Editing a minibinder against a DUF4440 domain-containing protein

The binder covered a patch of helices, loops and strands on a DUF4440 domain-containing protein from Polyangiaceae, a surface where exposed hydrophobic side chains lay among acidic and basic ones. All structures and outcomes described here were predicted by computation, and none was measured in an experiment.

Target sequence: MWSGDGDAPARSRGLACGQGARRRWRMSKITAEQAREEHVALLKAWTKAVGAVKDYGFLDRHLAEGWRYVDYNGVQRGKDEYLKLVDSMLTYTQELRQCDVRIVGGDVAIVSGVYRSRAELKGGVKLDNTIAFTAVWELKGGEWKALVHHTTRIPDAS

Starting binder sequence: QTLAERLAGLSPSQLQRSADNVRENIQYLEQYLAERKAQGDDDADDDDDVKIMKEVLKEAEEVLEILEKIQAS

The predicted pose of the binder on its target:
């Protein structure tokens, strides 16, 4: 049971603590369900940004400078190397099948789940994988920034 | 915020990078669909992969139109 609303949900996380120039920031502690909903929407926007839209600004805003992506083959990429992978993608689709979110310290989300991703890259490489993932995100200035994305391939049932 | 508003916020280098990549993707998708049709896959219009590629192509064409309007302004 992961109720983010336990008997002590906020050490000054009420509206009284959010005064000052940050009036629009009304949450001292986002709930796991709110974070999950925001993450699902973020992943959908991410899929479009990587695919047909090529919204490099969106990707740049949501990747921390020290972000680390470990793909299912164990290849590690930083932000610049990941954006070069995005350059090589011709198509990308993603079907989110499971997404569990745990909030730590009010501003860090540990996200784990499963998605099926399909991609075609330049040079005719086609990828169709079911991926178990664990990701870590930080809520900073009202925006989620990715810190880690770690993946493992779930083998085909064939 | 509309897609046009988001893309208008790209830096000039990001805008060019996006337009170049979208043009390359459109060319690939058009060739893919033409090859599937030439191979006698007309009945494959209901194939999940073909449906996905047609949807991606349509979205890519819409994106390119927006990007080119931004670059021309």
């Amino acid at each position: 049971m992961w109720s983010g609303d336990g008997d002590a949900p906020a050490r000054s996380r009420g509206l009284a603590c959010g005064q000052g120039a940050r009036r629009r920031w009304r949450m001292s502690k986002i709930t796991a369900e709110q974070a999950r909903e925001e993450h699902v929407a973020l992943l959908k926007a991410w899929t479009k940004a990587v695919g047909a839209v090529k919204d490099y600004g969106f990707l740049d805003r949501h990747l921390a400078e020290g972000w680390r992506y470990v793909d299912y083959n164990g290849v590690q990429r930083g932000k610049d190397e990941y954006l070069k992978l995005v350059d090589s993608m011709l198509t990308y689709t993603q079907e989110l099948r499971q997404c569990d979110v745990r909030i730590v310290g009010g501003d860090v989300a540990i996200v784990s789940g499963v998605y099926r991703s399909r991609a075609e890259l330049k040079g005719g490489v086609k990828l169709d994988n079911t991926i178990a993932f664990t990701a870590v995100w930080e809520l900073k200035g009202g925006e989620w920034k990715a810190l880690v994305h770690h993946t493992t391939r779930i083998p085909d049932a064939s | 915020q509309t897609l046009a508003e988001r893309l208008a916020g790209l830096s000039p280098s990001q805008l060019q990078r996006s337009a170049d990549n979208v043009r390359e993707n459109i060319q690939y998708l058009e060739q893919y669909l033409a090859e599937r049709k030439a191979q006698g896959d007309d009945d494959a219009d209901d194939d999940d992969d073909v449906k996905i590629m047609k949807e991606v192509l349509k979205e890519a064409e819409e994106v390119l139109e927006i990007l080119e309007k931004i670059q021309a302004s």

The binder had 73 residues in three helices. Its first helix met the target's Val53 and Asp55, its second ran from the target's Tyr56 toward Leu90 and Lys122, and its third returned past the target's Thr91 to Ala52 and Val53. Each variant was made from, and compared with, the best design so far, called the current lead.

The first edit was L10F, and the prediction suggested that it left affinity for the target lower. The binder's Leu10, in the loop after the first helix, only grazed the target's Asp55, Tyr56 and Gly57. With phenylalanine, the binder could not be placed reliably, so there were no new contacts to explain the loss.

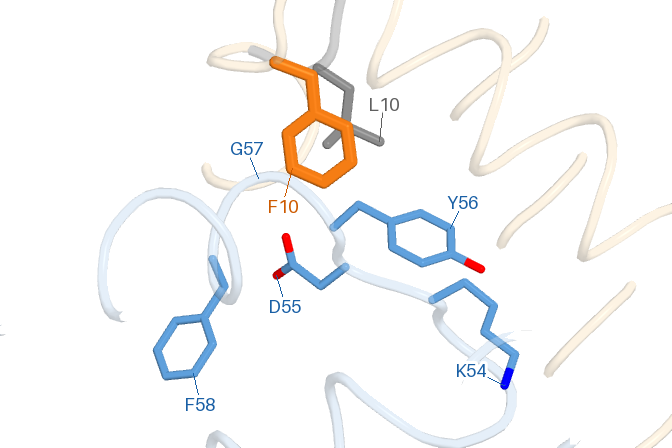
L10F is shown with the old side chain in gray, the new one in orange and the target's Lys54 through Phe58 in blue. Here and below, any dashes link polar atoms that lie close in one sampled model; the text counts only contacts that most of the models share.

Bearing the Q14L edit, the binder was predicted to bind less strongly. Its Gln14, in the second helix, lay loosely beside the target's Tyr56, Gly57 and Asp60, whereas leucine pressed against Asp60. Covering a carboxylate without offering it a hydrogen bond may have been costly.

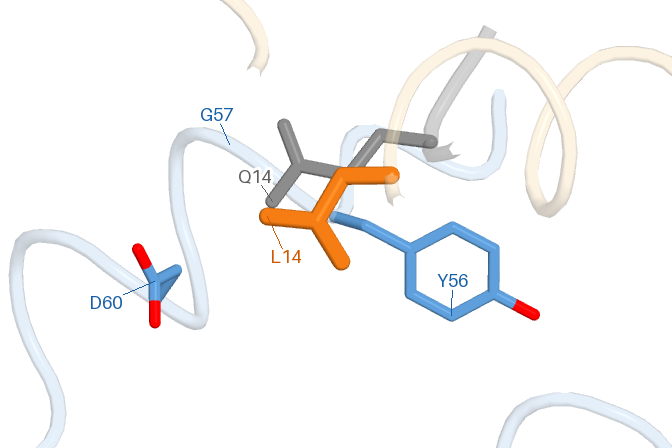
Q14L is shown beside the target's Tyr56, Gly57 and Asp60.

For S18D, the short version was likely much worse binding. The binder's Ser18, in the second helix, hydrogen-bonded to the backbone of the target's Val53 and Lys54 and nestled against Lys54 and Tyr56. The variant gave no dependable arrangement. Aspartate is larger than serine and, when charged, cannot donate a hydrogen bond, so it probably fitted poorly this close to backbone carbonyls.

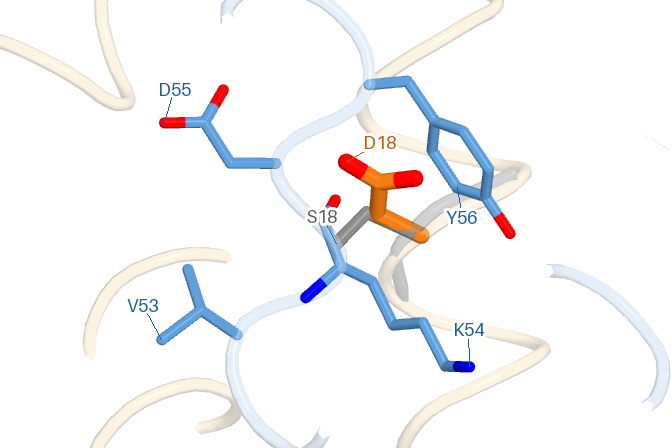
S18D is laid onto the earlier design's pose, beside the target's Val53 through Tyr56.

The computed binding call for E59N was a loss. The binder's Glu59, in the third helix, rested on the target's Ala52, which asparagine hardly reached. Either the shorter side chain or the missing charge could have been responsible.

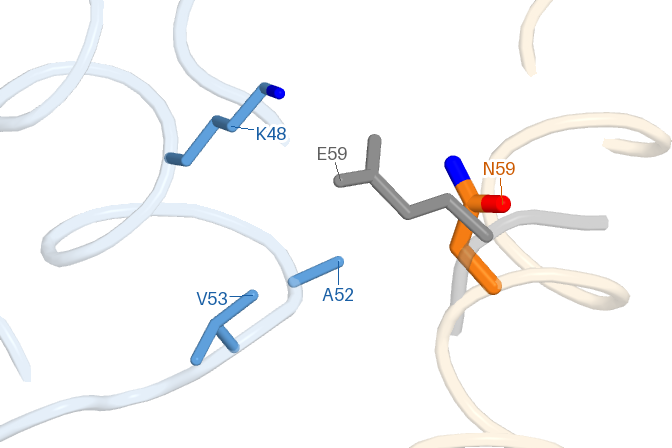
E59N is shown with the target's Lys48, Ala52 and Val53.

R17L gave a much worse predicted binder. Arg17, in the binder's second helix, lay against the target's Tyr56 and formed a salt bridge with its Asp87. Leucine has neither arginine's reach nor its charge, which may explain why no convincing complex emerged. The starting design remained the current lead.

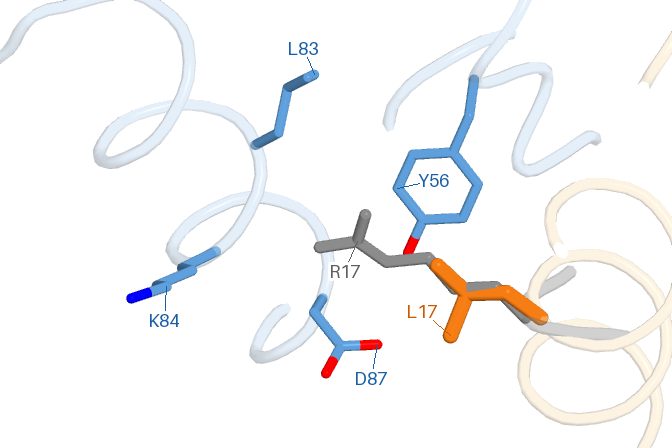
R17L is shown among the target's Tyr56, Leu83, Lys84 and Asp87.

It seemed that D49E left modelled affinity higher. In the binder's third helix, Asp49 had formed a salt bridge with the target's Arg118. Glutamate, longer by a methylene group, paired with the target's Lys126 instead. It also came near the like charge of the target's Glu120, but the new pairing apparently outweighed any repulsion. This variant became the current lead.

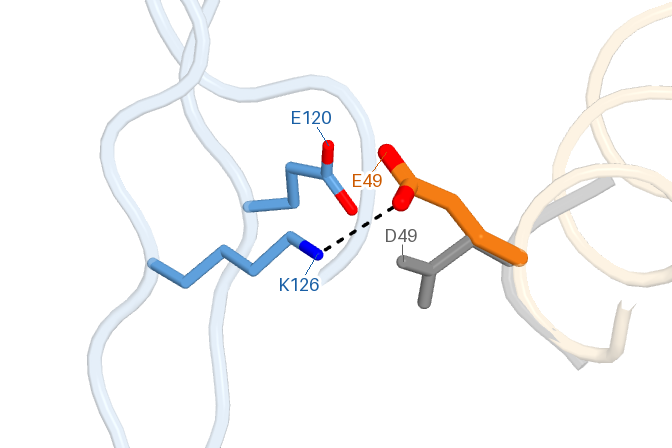
D49E is shown near the target's Glu120 and Lys126, with the old binder laid onto the new pose.

With R17K added, the binder was expected to bind far less strongly. Lysine kept the positive charge that had faced the target's Asp87, yet the binder's placement became uncertain. Taken with the leucine result, this suggested that charge alone was insufficient, and that arginine's length and flat guanidinium group let it engage the target's Tyr56 and Asp87 together.

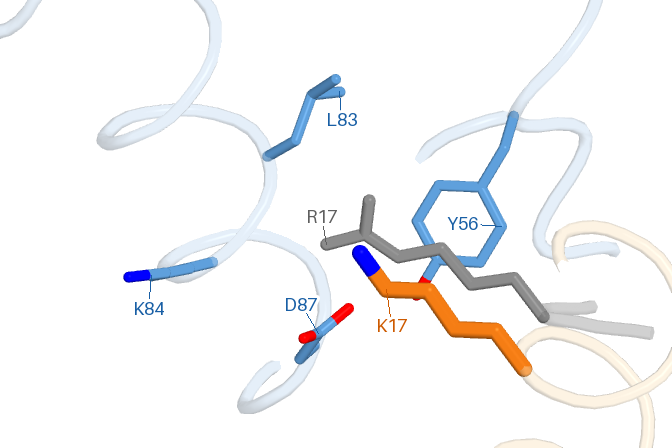
R17K is shown among the target's Tyr56, Leu83, Lys84 and Asp87.

L10F was tried again, now alongside D49E, and in short the prediction was much worse binding. This time the ring settled against the target's Asp55 and Gly57, which leucine had only brushed, while the binder's Ser18 lost its packing against the target's Lys54. Closer contact in one place may have disturbed the fit nearby.

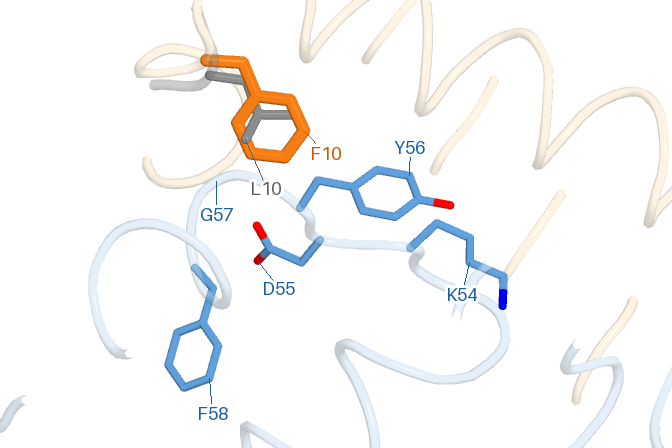
L10F is shown against the target's Lys54 through Phe58.

For R6M, the predicted binding call was no appreciable change. Arg6, in the binder's first helix, formed a salt bridge with the target's Asp55, which methionine scarcely touched. Meanwhile the binder's Gln14 gained packing against the target's Tyr56, perhaps compensating. The edit was not kept.

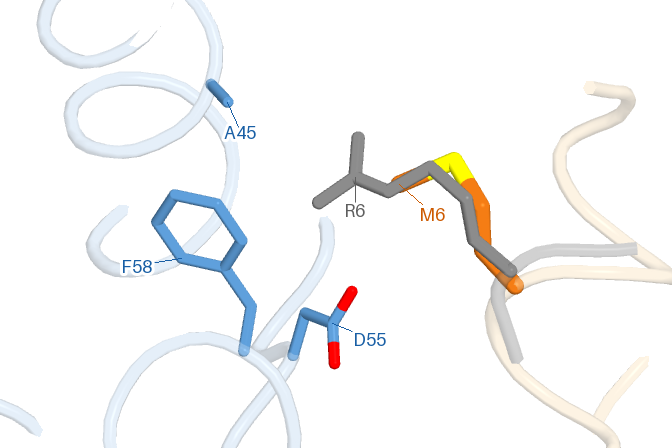
R6M is shown with the target's Ala45, Asp55 and Phe58.

E59K made a worse binder in the prediction. In the current lead, Glu59 both rested on the target's Ala52 and formed a salt bridge with its Lys48. Lysine kept the packing but lost the bridge, and the binder's Ser18 no longer packed against the target's Lys54. Since asparagine had also fared worse, the negative charge probably mattered here.

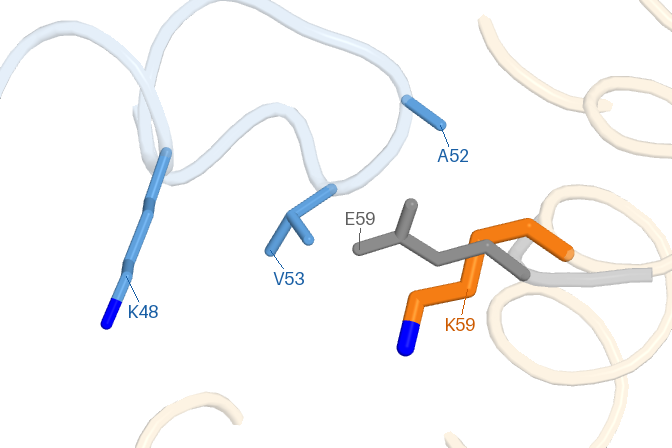
E59K is shown with the target's Lys48, Ala52 and Val53.

V63F appeared to leave computed affinity far lower. The binder's Val63, in the third helix, made a hydrophobic contact with the target's Val53. No trustworthy bound structure was found with phenylalanine, plausibly because a space that suited valine could not hold an aromatic ring.

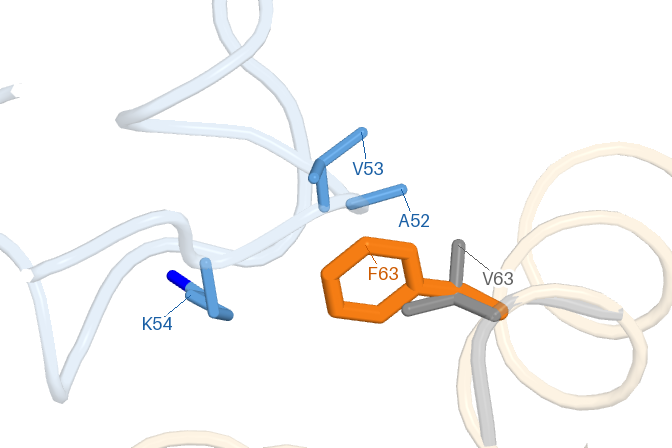
V63F is laid onto the earlier design's pose, beside the target's Ala52, Val53 and Lys54.

Bearing E55S, the binder was predicted to bind more strongly. Neither glutamate nor serine at this third-helix position kept up any contact with the target. Elsewhere, the binder's Gln14 gained packing against the target's Tyr56, its Ser18 a hydrogen bond to the target's Val53 backbone, and its Asn21 a hydrogen bond to the target's Lys54, while its Leu29 came off the target's Leu90. The binder may have shifted slightly, but the contacts did not show how the edit caused that. E55S joined D49E in the current lead.

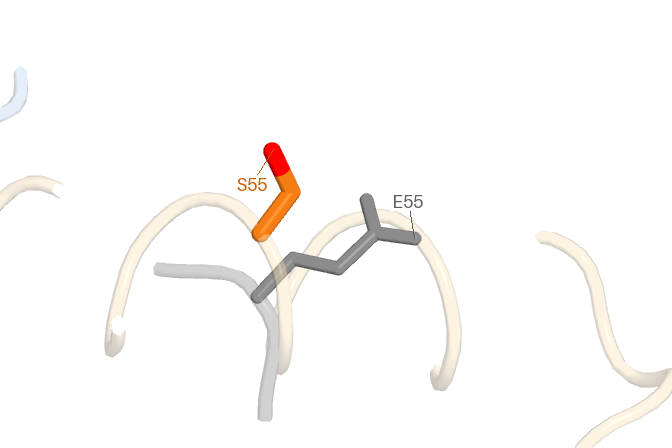
E55S is shown with no target residue close enough to be drawn.

When R6M was repeated on this lead, the short version was likely worse binding. The salt bridge to the target's Asp55 vanished again, and now the binder's Leu7 and Glu24 also lost packing against the target's Asp55 and Lys122, respectively. The binder's Gln14 already lay against the target's Tyr56, so the earlier compensation may no longer have been available.

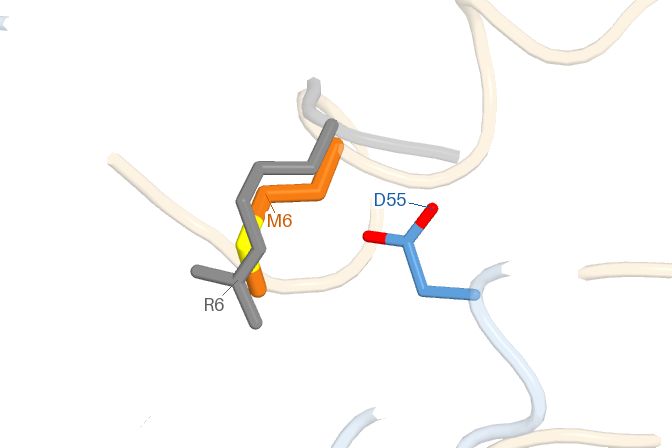
R6M is shown beside the target's Asp55.

The modelled binding call for Q14R was a large loss. Glutamine had packed against the target's Tyr56, and with arginine the binder found no reliable position, despite the opposite charge of the target's Asp60 nearby. Together with the leucine result, this hinted that the site preferred a polar side chain of moderate size.

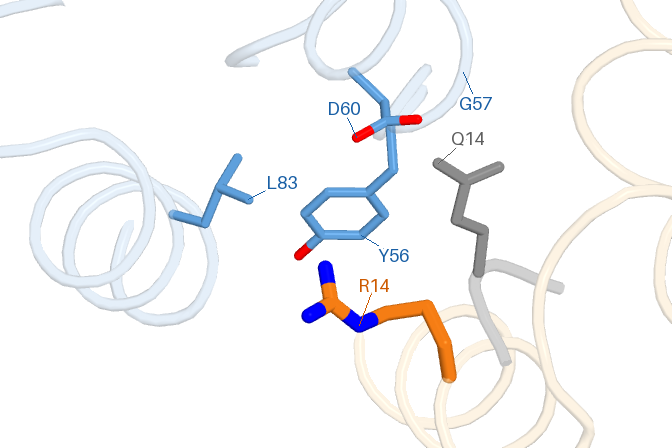
Q14R is shown with the target's Tyr56, Gly57, Asp60 and Leu83.

L10F, now combined with D49E and E55S, yielded a much worse predicted binder. Leucine still only skimmed the target's Asp55, Tyr56 and Gly57, and the phenylalanine complex was too uncertain to interpret. Its poor showing on different leads pointed to a mismatch with the site itself.

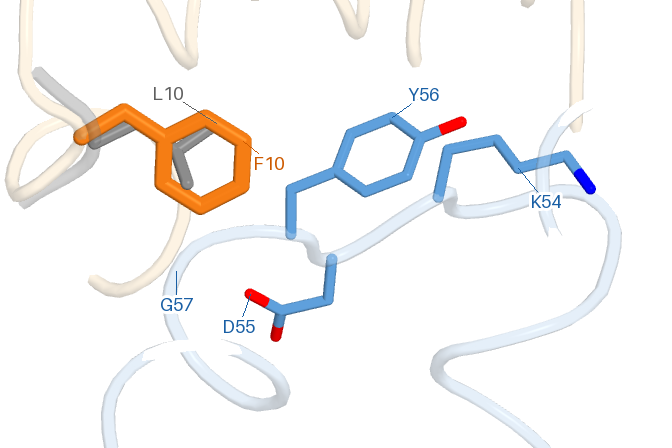
L10F is shown against the target's Lys54 through Gly57.

L10H, it seemed, left predicted affinity higher. Where leucine had made only glancing contact, histidine hydrogen-bonded to the target's Asp55 and to the backbone of its Phe58, and lay against its Gly57. The binder's Gln14 moved its packing from the target's Tyr56 to Gly57, and the binder's Asn21 came to rest on that tyrosine. The binder's Ser18 lost its hydrogen bond to the target's Val53 backbone and its packing against Lys54. Histidine's smaller, polar ring probably satisfied groups that phenylalanine could only cover. The edit was kept.

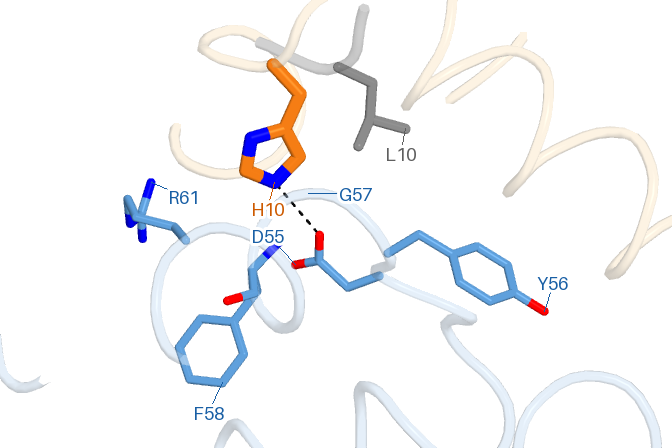
L10H is shown with the target's Asp55, Tyr56, Gly57, Phe58 and Arg61.

The best design overall carried L10H, D49E and E55S. It was predicted to bind far better than the starting design, and its interface was modelled with confidence.

Final binder sequence: QTLAERLAGHSPSQLQRSADNVRENIQYLEQYLAERKAQGDDDADDDDEVKIMKSVLKEAEEVLEILEKIQAS

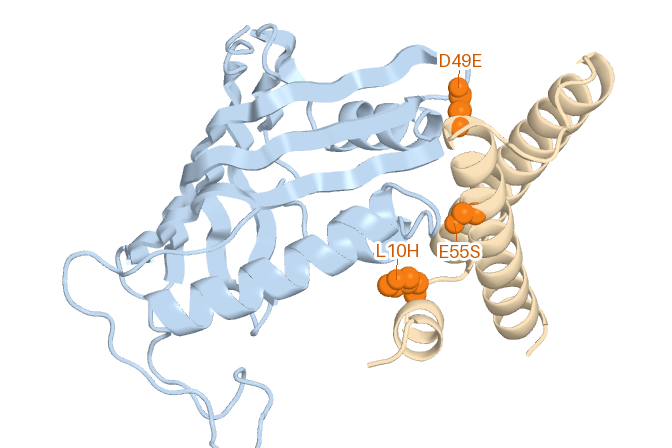
The whole final complex is shown with the target in pale blue, the binder in pale orange and the side chains changed by L10H, D49E and E55S as orange spheres.

Against the target's stretch from Val53 to Asp60, the predictions favored binder side chains that could hydrogen-bond in limited space: histidine at position 10, glutamine at 14 and serine at 18. Around these, they favored matched charges, with the binder's Arg17 facing the target's Asp87, its Glu49 facing Lys126, its Glu59 facing Lys48 and, less consistently, its Arg6 facing Asp55. A compact valine at binder position 63 suited the target's Val53, and serine was preferred to glutamate at binder position 55, although it made no lasting contact. The binder's Tyr28, Leu29 and Met53 covered the target's Leu90, but their importance went untested. On the binder, the predictions argued against phenylalanine at 10 or 63, leucine or arginine at 14, aspartate at 18, removing or reversing the charge at 59, and replacing Arg17 even with lysine.